Pairing a minibinder with the open strands of a Shewanella curlin associated repeat protein

An exposed β-strand poses two chemical problems at once. Its backbone amides and carbonyls need hydrogen-bond partners in the proper register, and the greasy side chains beside them need cover from water. This site on a Shewanella curlin associated repeat protein offers two such strands, next to a patch of aliphatic residues and a tryptophan, and a 63-residue binder has to satisfy them while holding its own fold.

The target sequence is: MTLNERVHQYYLNATTGVLAIFLCIMSFPSLGQHDLSDINELAIGINNAVNVTQLGDELSINLNQSGFNNQFNSNQLGYNNQIFTHQQGMFNGVTAFQSGADIEASIYQSGFGNRVITSQVGSNLLTDVSQIGTQNLAIIHQTGSNNTIMIQQNGYGSAVGILQWGTMQNVSVTQSN

The starting binder is: GPYKLTPEQREERKRLTKELLDAGFTLVKAVEIGDDPVYVFIRKKSPDDDGNKVTIEIEILNQ

Backbone model:
């Protein structure tokens, strides 16, 4: 299975509107012959963007984008790394980097202008982020082994940064306003 | 306690800390159990914003 095939398969799990479906169609020429009226009906969820790079084995991304101008960028390197992301609303952004083994990122965004930037390097790492509201920001650098970070942001303009090194650490941050 | 990060990790910690501080974040929790630091930063919307509710829990599992 090539990198491109893995990316297309994961886009097919998207519940979002037209852009995700349209990207899949453009990657398979036989599917790219929809008439303009069908494209117009599917255009409600346009301008969402996805950029994925994967190098290694057993790497997976499950992405759902719903709404407008949501952006997802990821790089995965290594073995058995997973990203689950659900973006709902407008102008939400994710940048996720994983290097190592048995790494998981689970990211939920609902609202407007929320952003997650995460870097995970090591083994047996978990980062779980939930952002609900407007312009919430989470910046995470997680390294080492057997570490967990959980972030819940529910508000307007909340911002958290977490730098973690080590082993067997669980960090939980809840912000609301 | 004594610093055990590699020289490269120490430079990474300094750089990332500086980037967060330059972006207006404030260090609000630092745990250095053994040689394994965890730093938590928060950025307030304004200097007089005390309406933020922040709960931070850090657990070091059985060593």
């Amino acid at each position: 299975m090539t990198l491109n095939e893995r990316v297309h398969q994961y886009y097919l799990n998207a519940t979002t509107g037209v852009l995700a479906i349209f990207l899949c169609i453009m990657s398979f020429p036989s599917l790219g012959q929809h008439d303009l009226s069908d494209i117009n009906e599917l255009a409600i969820g346009i301008n969402n963007a996805v950029n994925v790079t994967q190098l290694g084995d057993e790497l997976s991304i499950n992405l759902n984008q719903s709404g407008f101008n949501n952006q997802f960028n990821s790089n995965q390197l290594g073995y058995n790394n997973q990203i689950f992301t659900h973006q709902q609303g407008m102008f939400n952004g994710v940048t996720a980097f994983q290097s190592g083994a048995d790494i998981e990122a689970s990211i939920y965004q609902s609202g407007f202008g929320n952003r997650v930037i995460t870097s995970q390097v090591g083994s047996n790492l978990l980062t779980d982020v939930s952002q609900i509201g407007t312009q919430n920001l989470a910046i995470i650098h997680q390294t080492g082994s057997n570490n967990t970070i959980m972030i819940q942001q529910n508000g307007y303009g909340s911002a958290v940064g977490i730098l973690q090194w080590g082993t067997m650490q669980n960090v939980s941050v809840t912000q609301s306003n | 306690g004594p610093y055990k990060l590699t020289p490269e990790q120490r430079e990474e910690r300094k750089r990332l800390t500086k980037e967060l501080l330059d972006a207006g974040f404030t260090l609000v929790k630092a745990v250095e159990i053994g040689d394994d630091p965890v730093y938590v930063f928060i950025r307030k919307k304004s200097p007089d914003d005390d309406g933020n509710k922040v709960t931070i829990e850090i657990e070091i599992l059985n060593q």

The binder's second strand pairs with the target from Ala159 to Trp165, and its third strand pairs with the stretch from Met168 to Ser176. Its helix and the following loop cover the target's Leu137, Ile139, His141, Leu163 and Trp165. Every edited residue is the binder's, every three-digit position is the target's, and the few target residues with lower numbers are marked as such. All structures here are predictions, and designs are ranked by a computational score, not by experiment.

The first trial changed Leu20 to histidine and Tyr39 to phenylalanine. Leu20, in the helix, had packed on the target's Ile139 and Leu163, while Tyr39 paired with the backbone of Leu163. The histidine barely reached that patch, and the phenylalanine kept the pairing and added packing on Leu163. The design ranked worse. Trading a well-seated leucine for a polar ring is the likelier cause, though neither edit was tested alone.

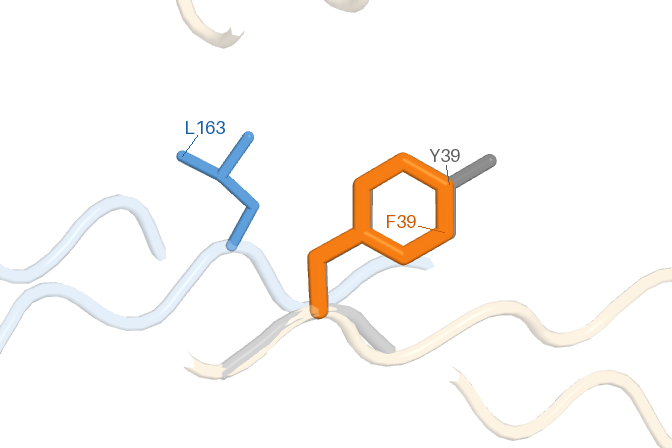
Tyr39 to phenylalanine beside the target's Leu163; in all close-ups the old side chain is gray, the new one orange and target residues blue. Here and below, any dashes link polar atoms that lie close in one sampled model; the text follows the consensus of the predictions, so the two can differ.

Next, Leu16 became threonine, Val40 glycine and Lys45 leucine. Leu16 had rested on His141 and Leu163, Val40 on Ile162, and Lys45 on Tyr156 and Gly157. Thr16 and Leu45 kept those partners, but the lysine's hydrogen bond to the Tyr156 backbone disappeared, and Gly40 hardly touched the target. This ranked far worse. The glycine is a reasonable suspect, since it removes packing and loosens the middle of a pairing strand.

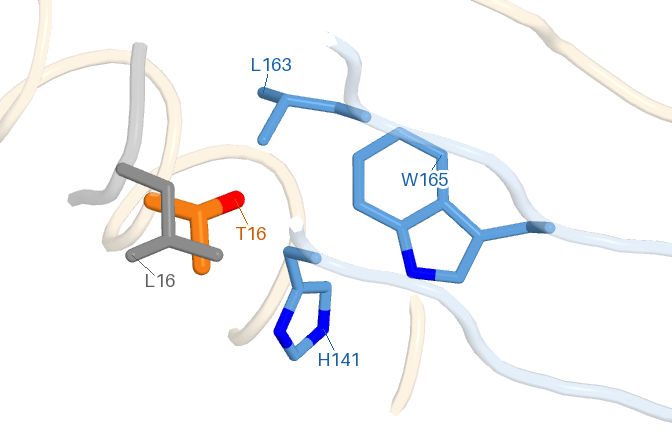
Leu16 to threonine, with the target's His141, Leu163 and Trp165.

Phenylalanine at 39 was then combined with proline in place of Arg13, a helix residue lying against Trp165. Both new side chains touched that tryptophan, and Phe39 also packed on Leu163, but the binder's Leu5 and Glu12 lost their contacts with the indole. The variant ranked worse. Proline cannot donate a helical hydrogen bond and may distort the helix, although a cost from Phe39 cannot be excluded.

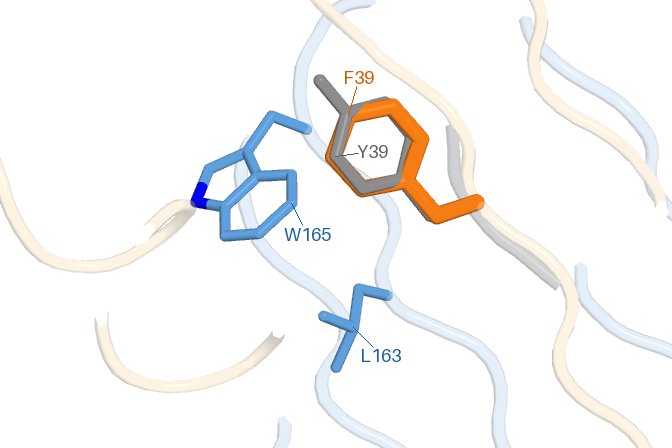
Tyr39 to phenylalanine near the target's Leu163 and Trp165, with the old binder laid onto the new pose.

In the loop before the third strand, Gly51 became serine and Asn52 leucine. The glycine had only grazed Ser176 and Asn177, and the asparagine had hydrogen-bonded to Asn177. Ser51 remained peripheral, while Leu52 packed on Gln175 and Asn177. The pair ranked better and became the running best. Leucine may bury more surface than an exposed hydrogen bond is worth, and serine may restrain the loop.

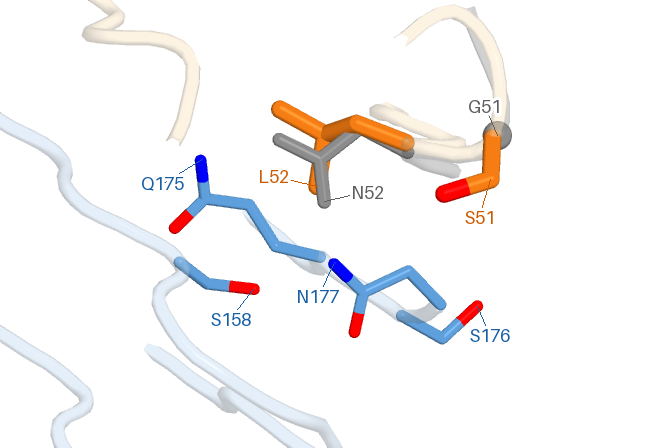
Asn52 to leucine and Gly51 to serine by the target's Ser158, Gln175, Ser176 and Asn177, with the old binder laid onto the new pose.

From there, Leu16 was changed to lysine, Leu52 to serine and Ile58, which sat on Val171, to valine. Lys16 kept the leucine's contact with Leu163 but left His141. Ser52 exchanged packing on Gln175 and Asn177 for a hydrogen bond to Asn177, and Val58 still reached Val171. The result ranked worse, plausibly because it put a charge against a greasy patch while thinning the nonpolar cover elsewhere.

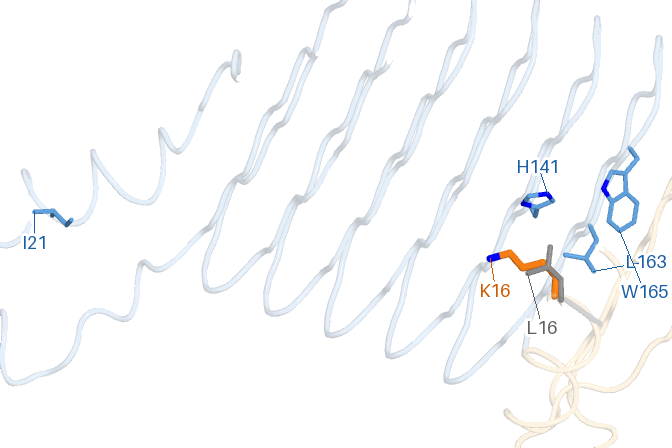
Leu16 to lysine, with the target's Ile21, His141, Leu163 and Trp165.

Lys45, in the loop after the second strand and by now packing only on Tyr156, was replaced with proline. The ring lay against both Tyr156 and Gly157. The binder's Asp49 and Ser51 gained hydrogen bonds to Tyr156 and Leu52 reached Ser158, though Gln63 left Met168. This ranked better and was carried forward. Proline restricts the backbone, and probably sets the loop in a shape that presents its neighbors to the target.

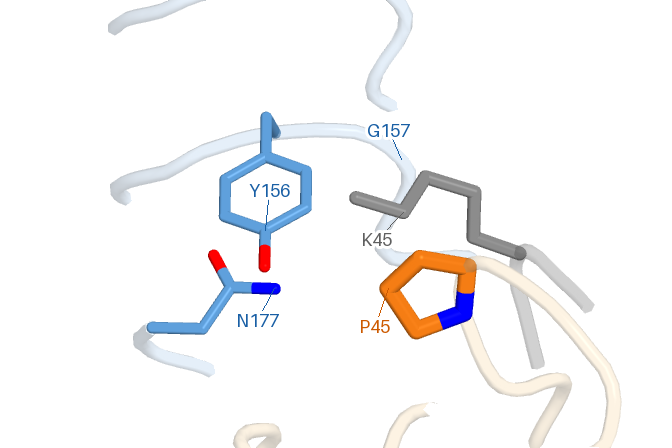
Lys45 to proline, with the target's Tyr156, Gly157 and Asn177.

Arg43, which packed on Ala159, then became glycine, and Leu52, which packed on Ser158 and Asn177, became aspartate. Gly43 retained only the backbone pairing with Ala159, Asp52 hydrogen-bonded to Gln175, and the binder's Pro45, Asp49 and Ser51 all let go of Tyr156. The design ranked far worse. A flexible strand end and a charge in place of leucine may each have unsettled the loop between them.

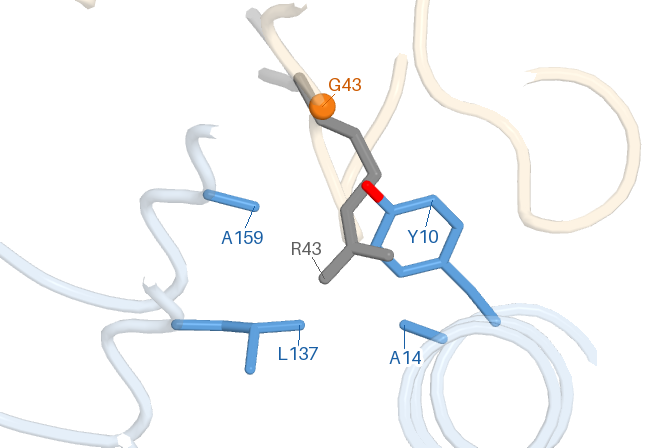
Arg43 to glycine, with the target's Tyr10, Ala14, Leu137 and Ala159.

Near the binder's amino terminus, Leu5, a loop residue leaning on Trp165, was changed to methionine. The methionine leaned on the same ring, and the design ranked about the same, leaving the running best in place. Either nonpolar side chain seems able to cover this part of the indole.

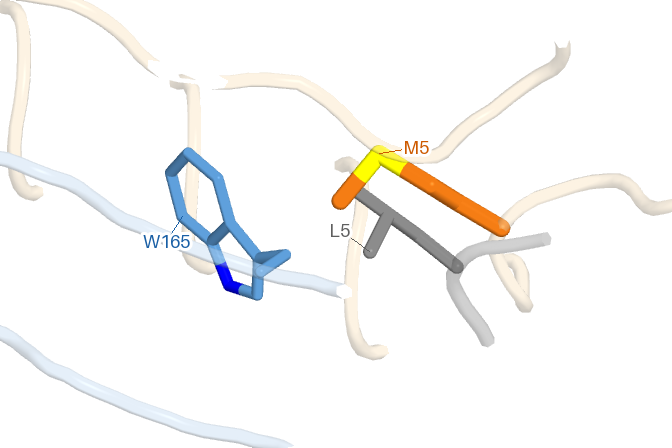
Leu5 to methionine against the target's Trp165.

At the end of the third strand, Ile60, which barely touched Met168 and Gln169, became threonine. The new residue was just as marginal, and the ranking hardly moved. Threonine keeps the β-branching that suits a strand, and there was apparently little packing to lose.

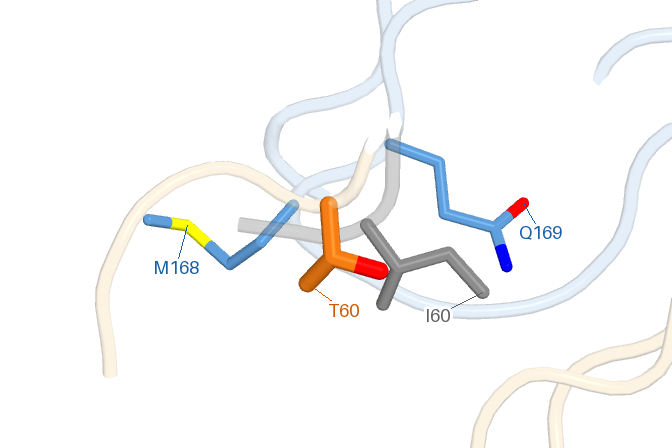
Ile60 to threonine, with the target's Met168 and Gln169.

Another variant turned Phe41 and Leu52 into lysines and Asp49 into glutamate. Phe41 had paired with Gly161 and packed on it and Leu163, Asp49 had hydrogen-bonded to Tyr156, and Leu52 had covered Ser158 and Asn177. No confident pose was predicted, so there are no new contacts to read, and the design ranked far worse. A target glycine leaves a flat hollow suited to an aromatic ring, and lysine is probably a poor filler, though the loop edits may share the blame.

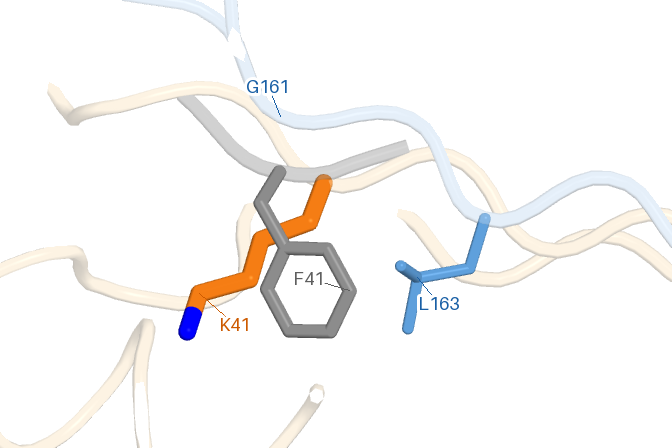
Phe41 to lysine, with the target's Gly161 and Leu163.

Back in the helix, Leu16, lying on His141 and Leu163, was changed by itself to tyrosine. The ring packed on the same two residues, and the design ranked about the same. The position seems to have room for a larger side chain that still offers a broad nonpolar face.

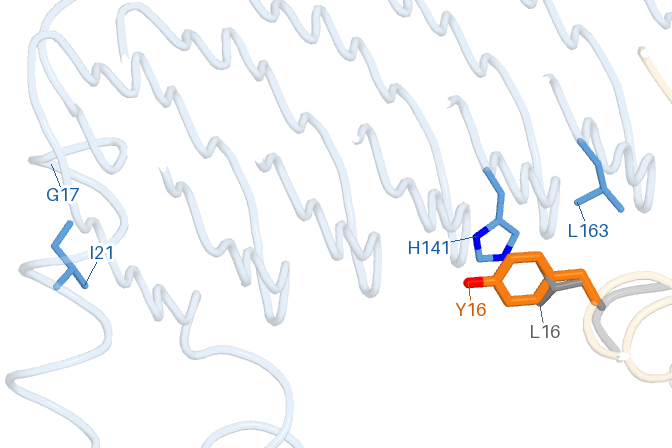
Leu16 to tyrosine, with the target's Gly17, Ile21, His141 and Leu163.

Arg15 was then changed to tyrosine, Pro45 to valine and Glu57 to glutamine. The arginine had brushed the target's Gly17, the proline had covered Tyr156 and Gly157, and Glu57 had paired with Ser172. Tyr15 packed on the target's Val18 and Phe22, and Gln57 kept the pairing. Val45 held only Gly157, and the loop lost its contacts with Tyr156 and Ser158. This ranked worse, suggesting that the added helix contacts did not make up for a less organized loop.

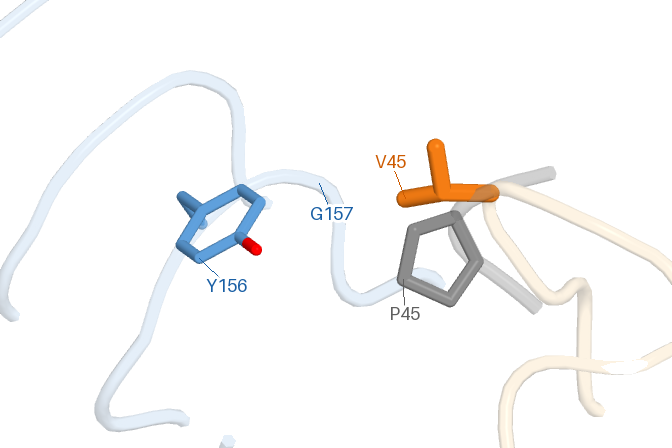
Pro45 to valine by the target's Tyr156 and Gly157, with the old binder laid onto the new pose.

Ile60, with its slight contact to Met168 and Gln169, was also tried as methionine. The longer chain did pack on Met168, yet the design ranked about the same. A contact at this rim of the interface may be too exposed to count for much.

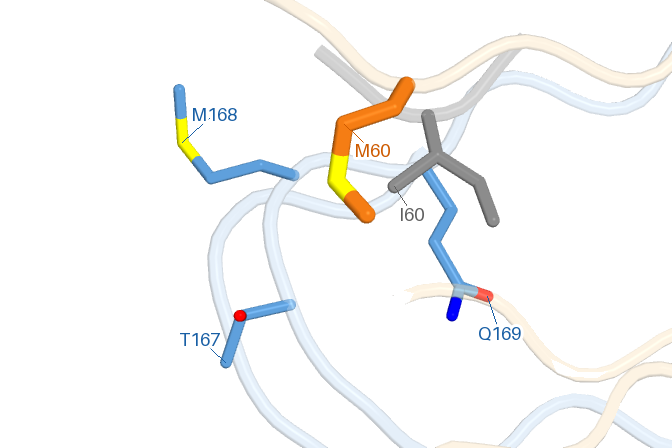
Ile60 to methionine, with the target's Thr167, Met168 and Gln169.

Its loop neighbor Leu61, which paired with the backbone of Met168 and packed on that residue, was shortened to valine. Both interactions survived, and the ranking was essentially unchanged. The backbone bond does not depend on the extra carbon, and valine appears to supply enough cover.

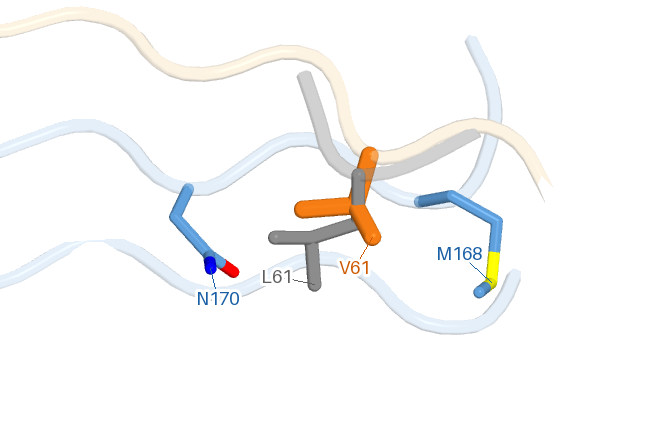
Leu61 to valine, with the target's Met168 and Asn170.

In the second strand, Phe41 became alanine and Arg43 isoleucine. The ring had covered Gly161 and Leu163, and the arginine Ala159. Both positions kept their backbone pairing and Ile43 still packed on Ala159, but Ala41 packed on nothing, and the binder's Phe25 slipped off Leu137. Despite new contacts around Trp165, the design ranked far worse. The emptied space over Gly161 is the likeliest reason, consistent with the variant carrying Lys41, although neither isolates the position.

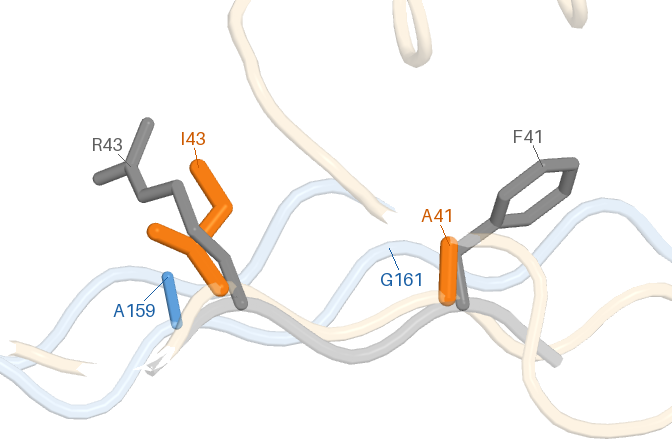
Phe41 to alanine and Arg43 to isoleucine by the target's Ala159 and Gly161, with the old binder laid onto the new pose.

Near the start of that strand, Pro37, which paired with and packed on Trp165, was changed to valine. Valine did both as well. The binder's Leu16 now reached Trp165, and Asp36 traded its packing on Gly166 and its backbone bond to Gln169 for side-chain hydrogen bonds to Gln169 and the Thr167 backbone. This ranked better and became the running best. Valine favors extended backbone geometry, so it probably lets the strand and its neighbors settle more comfortably.

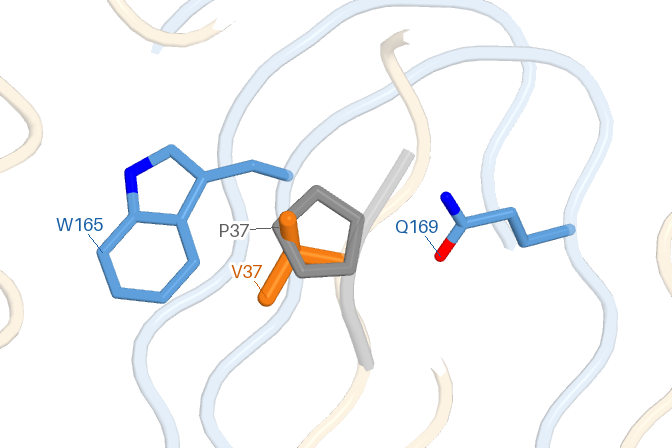
Pro37 to valine, with the target's Trp165 and Gln169.

On that background, Leu5 became methionine, Ile42 serine and Glu59 methionine. Leu5 had packed on Trp165, Ile42 by now scarcely touched Ala159 and Gln175, and Glu59 had paired with Asn170. Both methionines preserved the old contacts, while Ser42 hydrogen-bonded to Gln175 and the Ala159 backbone, and the binder's Val40 gained packing on Val173. The design ranked better and took the lead. Met5 alone had been neutral, so the small hydroxyl is an attractive explanation, but its effect cannot be separated from that of Met59.

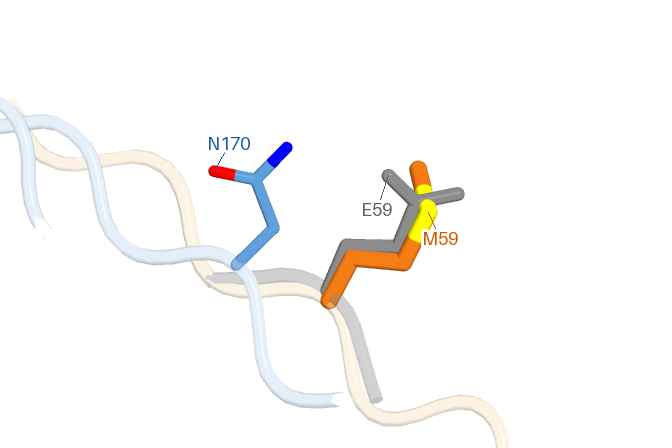
Glu59 to methionine beside the target's Asn170.

In the helix, Glu12, which hydrogen-bonded to His141 and Trp165 and packed on His141, was changed to histidine. The histidine barely touched His141, and the design ranked about the same. The contacts do not explain this; perhaps those exposed hydrogen bonds offer little that water does not.

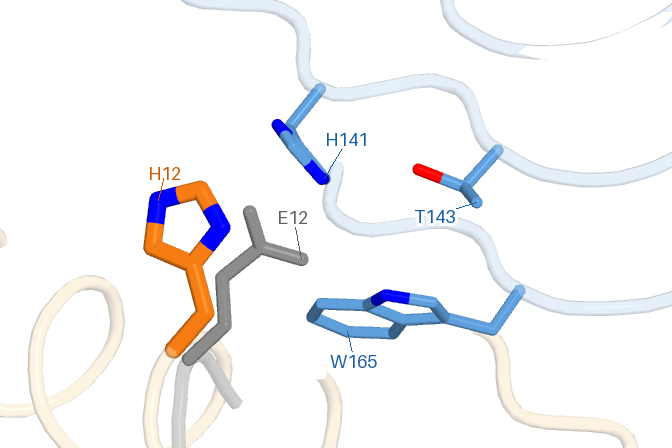
Glu12 to histidine, with the target's His141, Thr143 and Trp165.

The best design overall carries Met5, Val37, Ser42, Pro45, Ser51, Leu52 and Met59. It ranked far better than the start, and its interface is predicted with confidence.

Its sequence is: GPYKMTPEQREERKRLTKELLDAGFTLVKAVEIGDDVVYVFSRKPSPDDDSLKVTIEIMILNQ

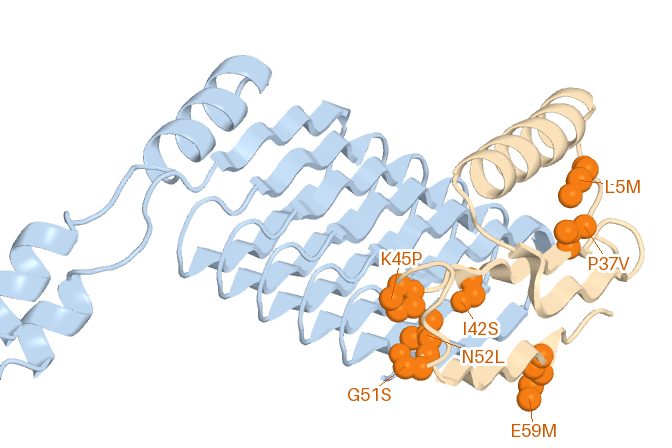
The whole final complex, with the target pale blue, the binder pale orange and the side chains that differ from the start as orange spheres.

The predictions favor a binder that pairs with both target strands, through positions 37, 39, 41 and 43 on one side and 53, 55, 57, 59 and 61 on the other, and then covers the adjoining nonpolar surface. That cover comes from an aromatic ring at 41 over Gly161, leucine at 20 and phenylalanine at 25 around Ile139, leucine or tyrosine at 16, and leucine or methionine at 5 against Trp165. The clearest single preferences concern backbone shape, with valine favored over proline in the strand at 37 and proline over lysine in the loop at 45. Serines at 42 and 51 and leucine at 52 also appear in the better designs, though only through combined edits.

Positions 12, 60 and 61 tolerated the substitutions tried. The features to avoid, judging from the combinations that ranked lower, are glycine in the second strand, proline within the helix, a small or charged residue at 41, and small polar or charged side chains in place of the leucines at 16 and 52, along with histidine at 20.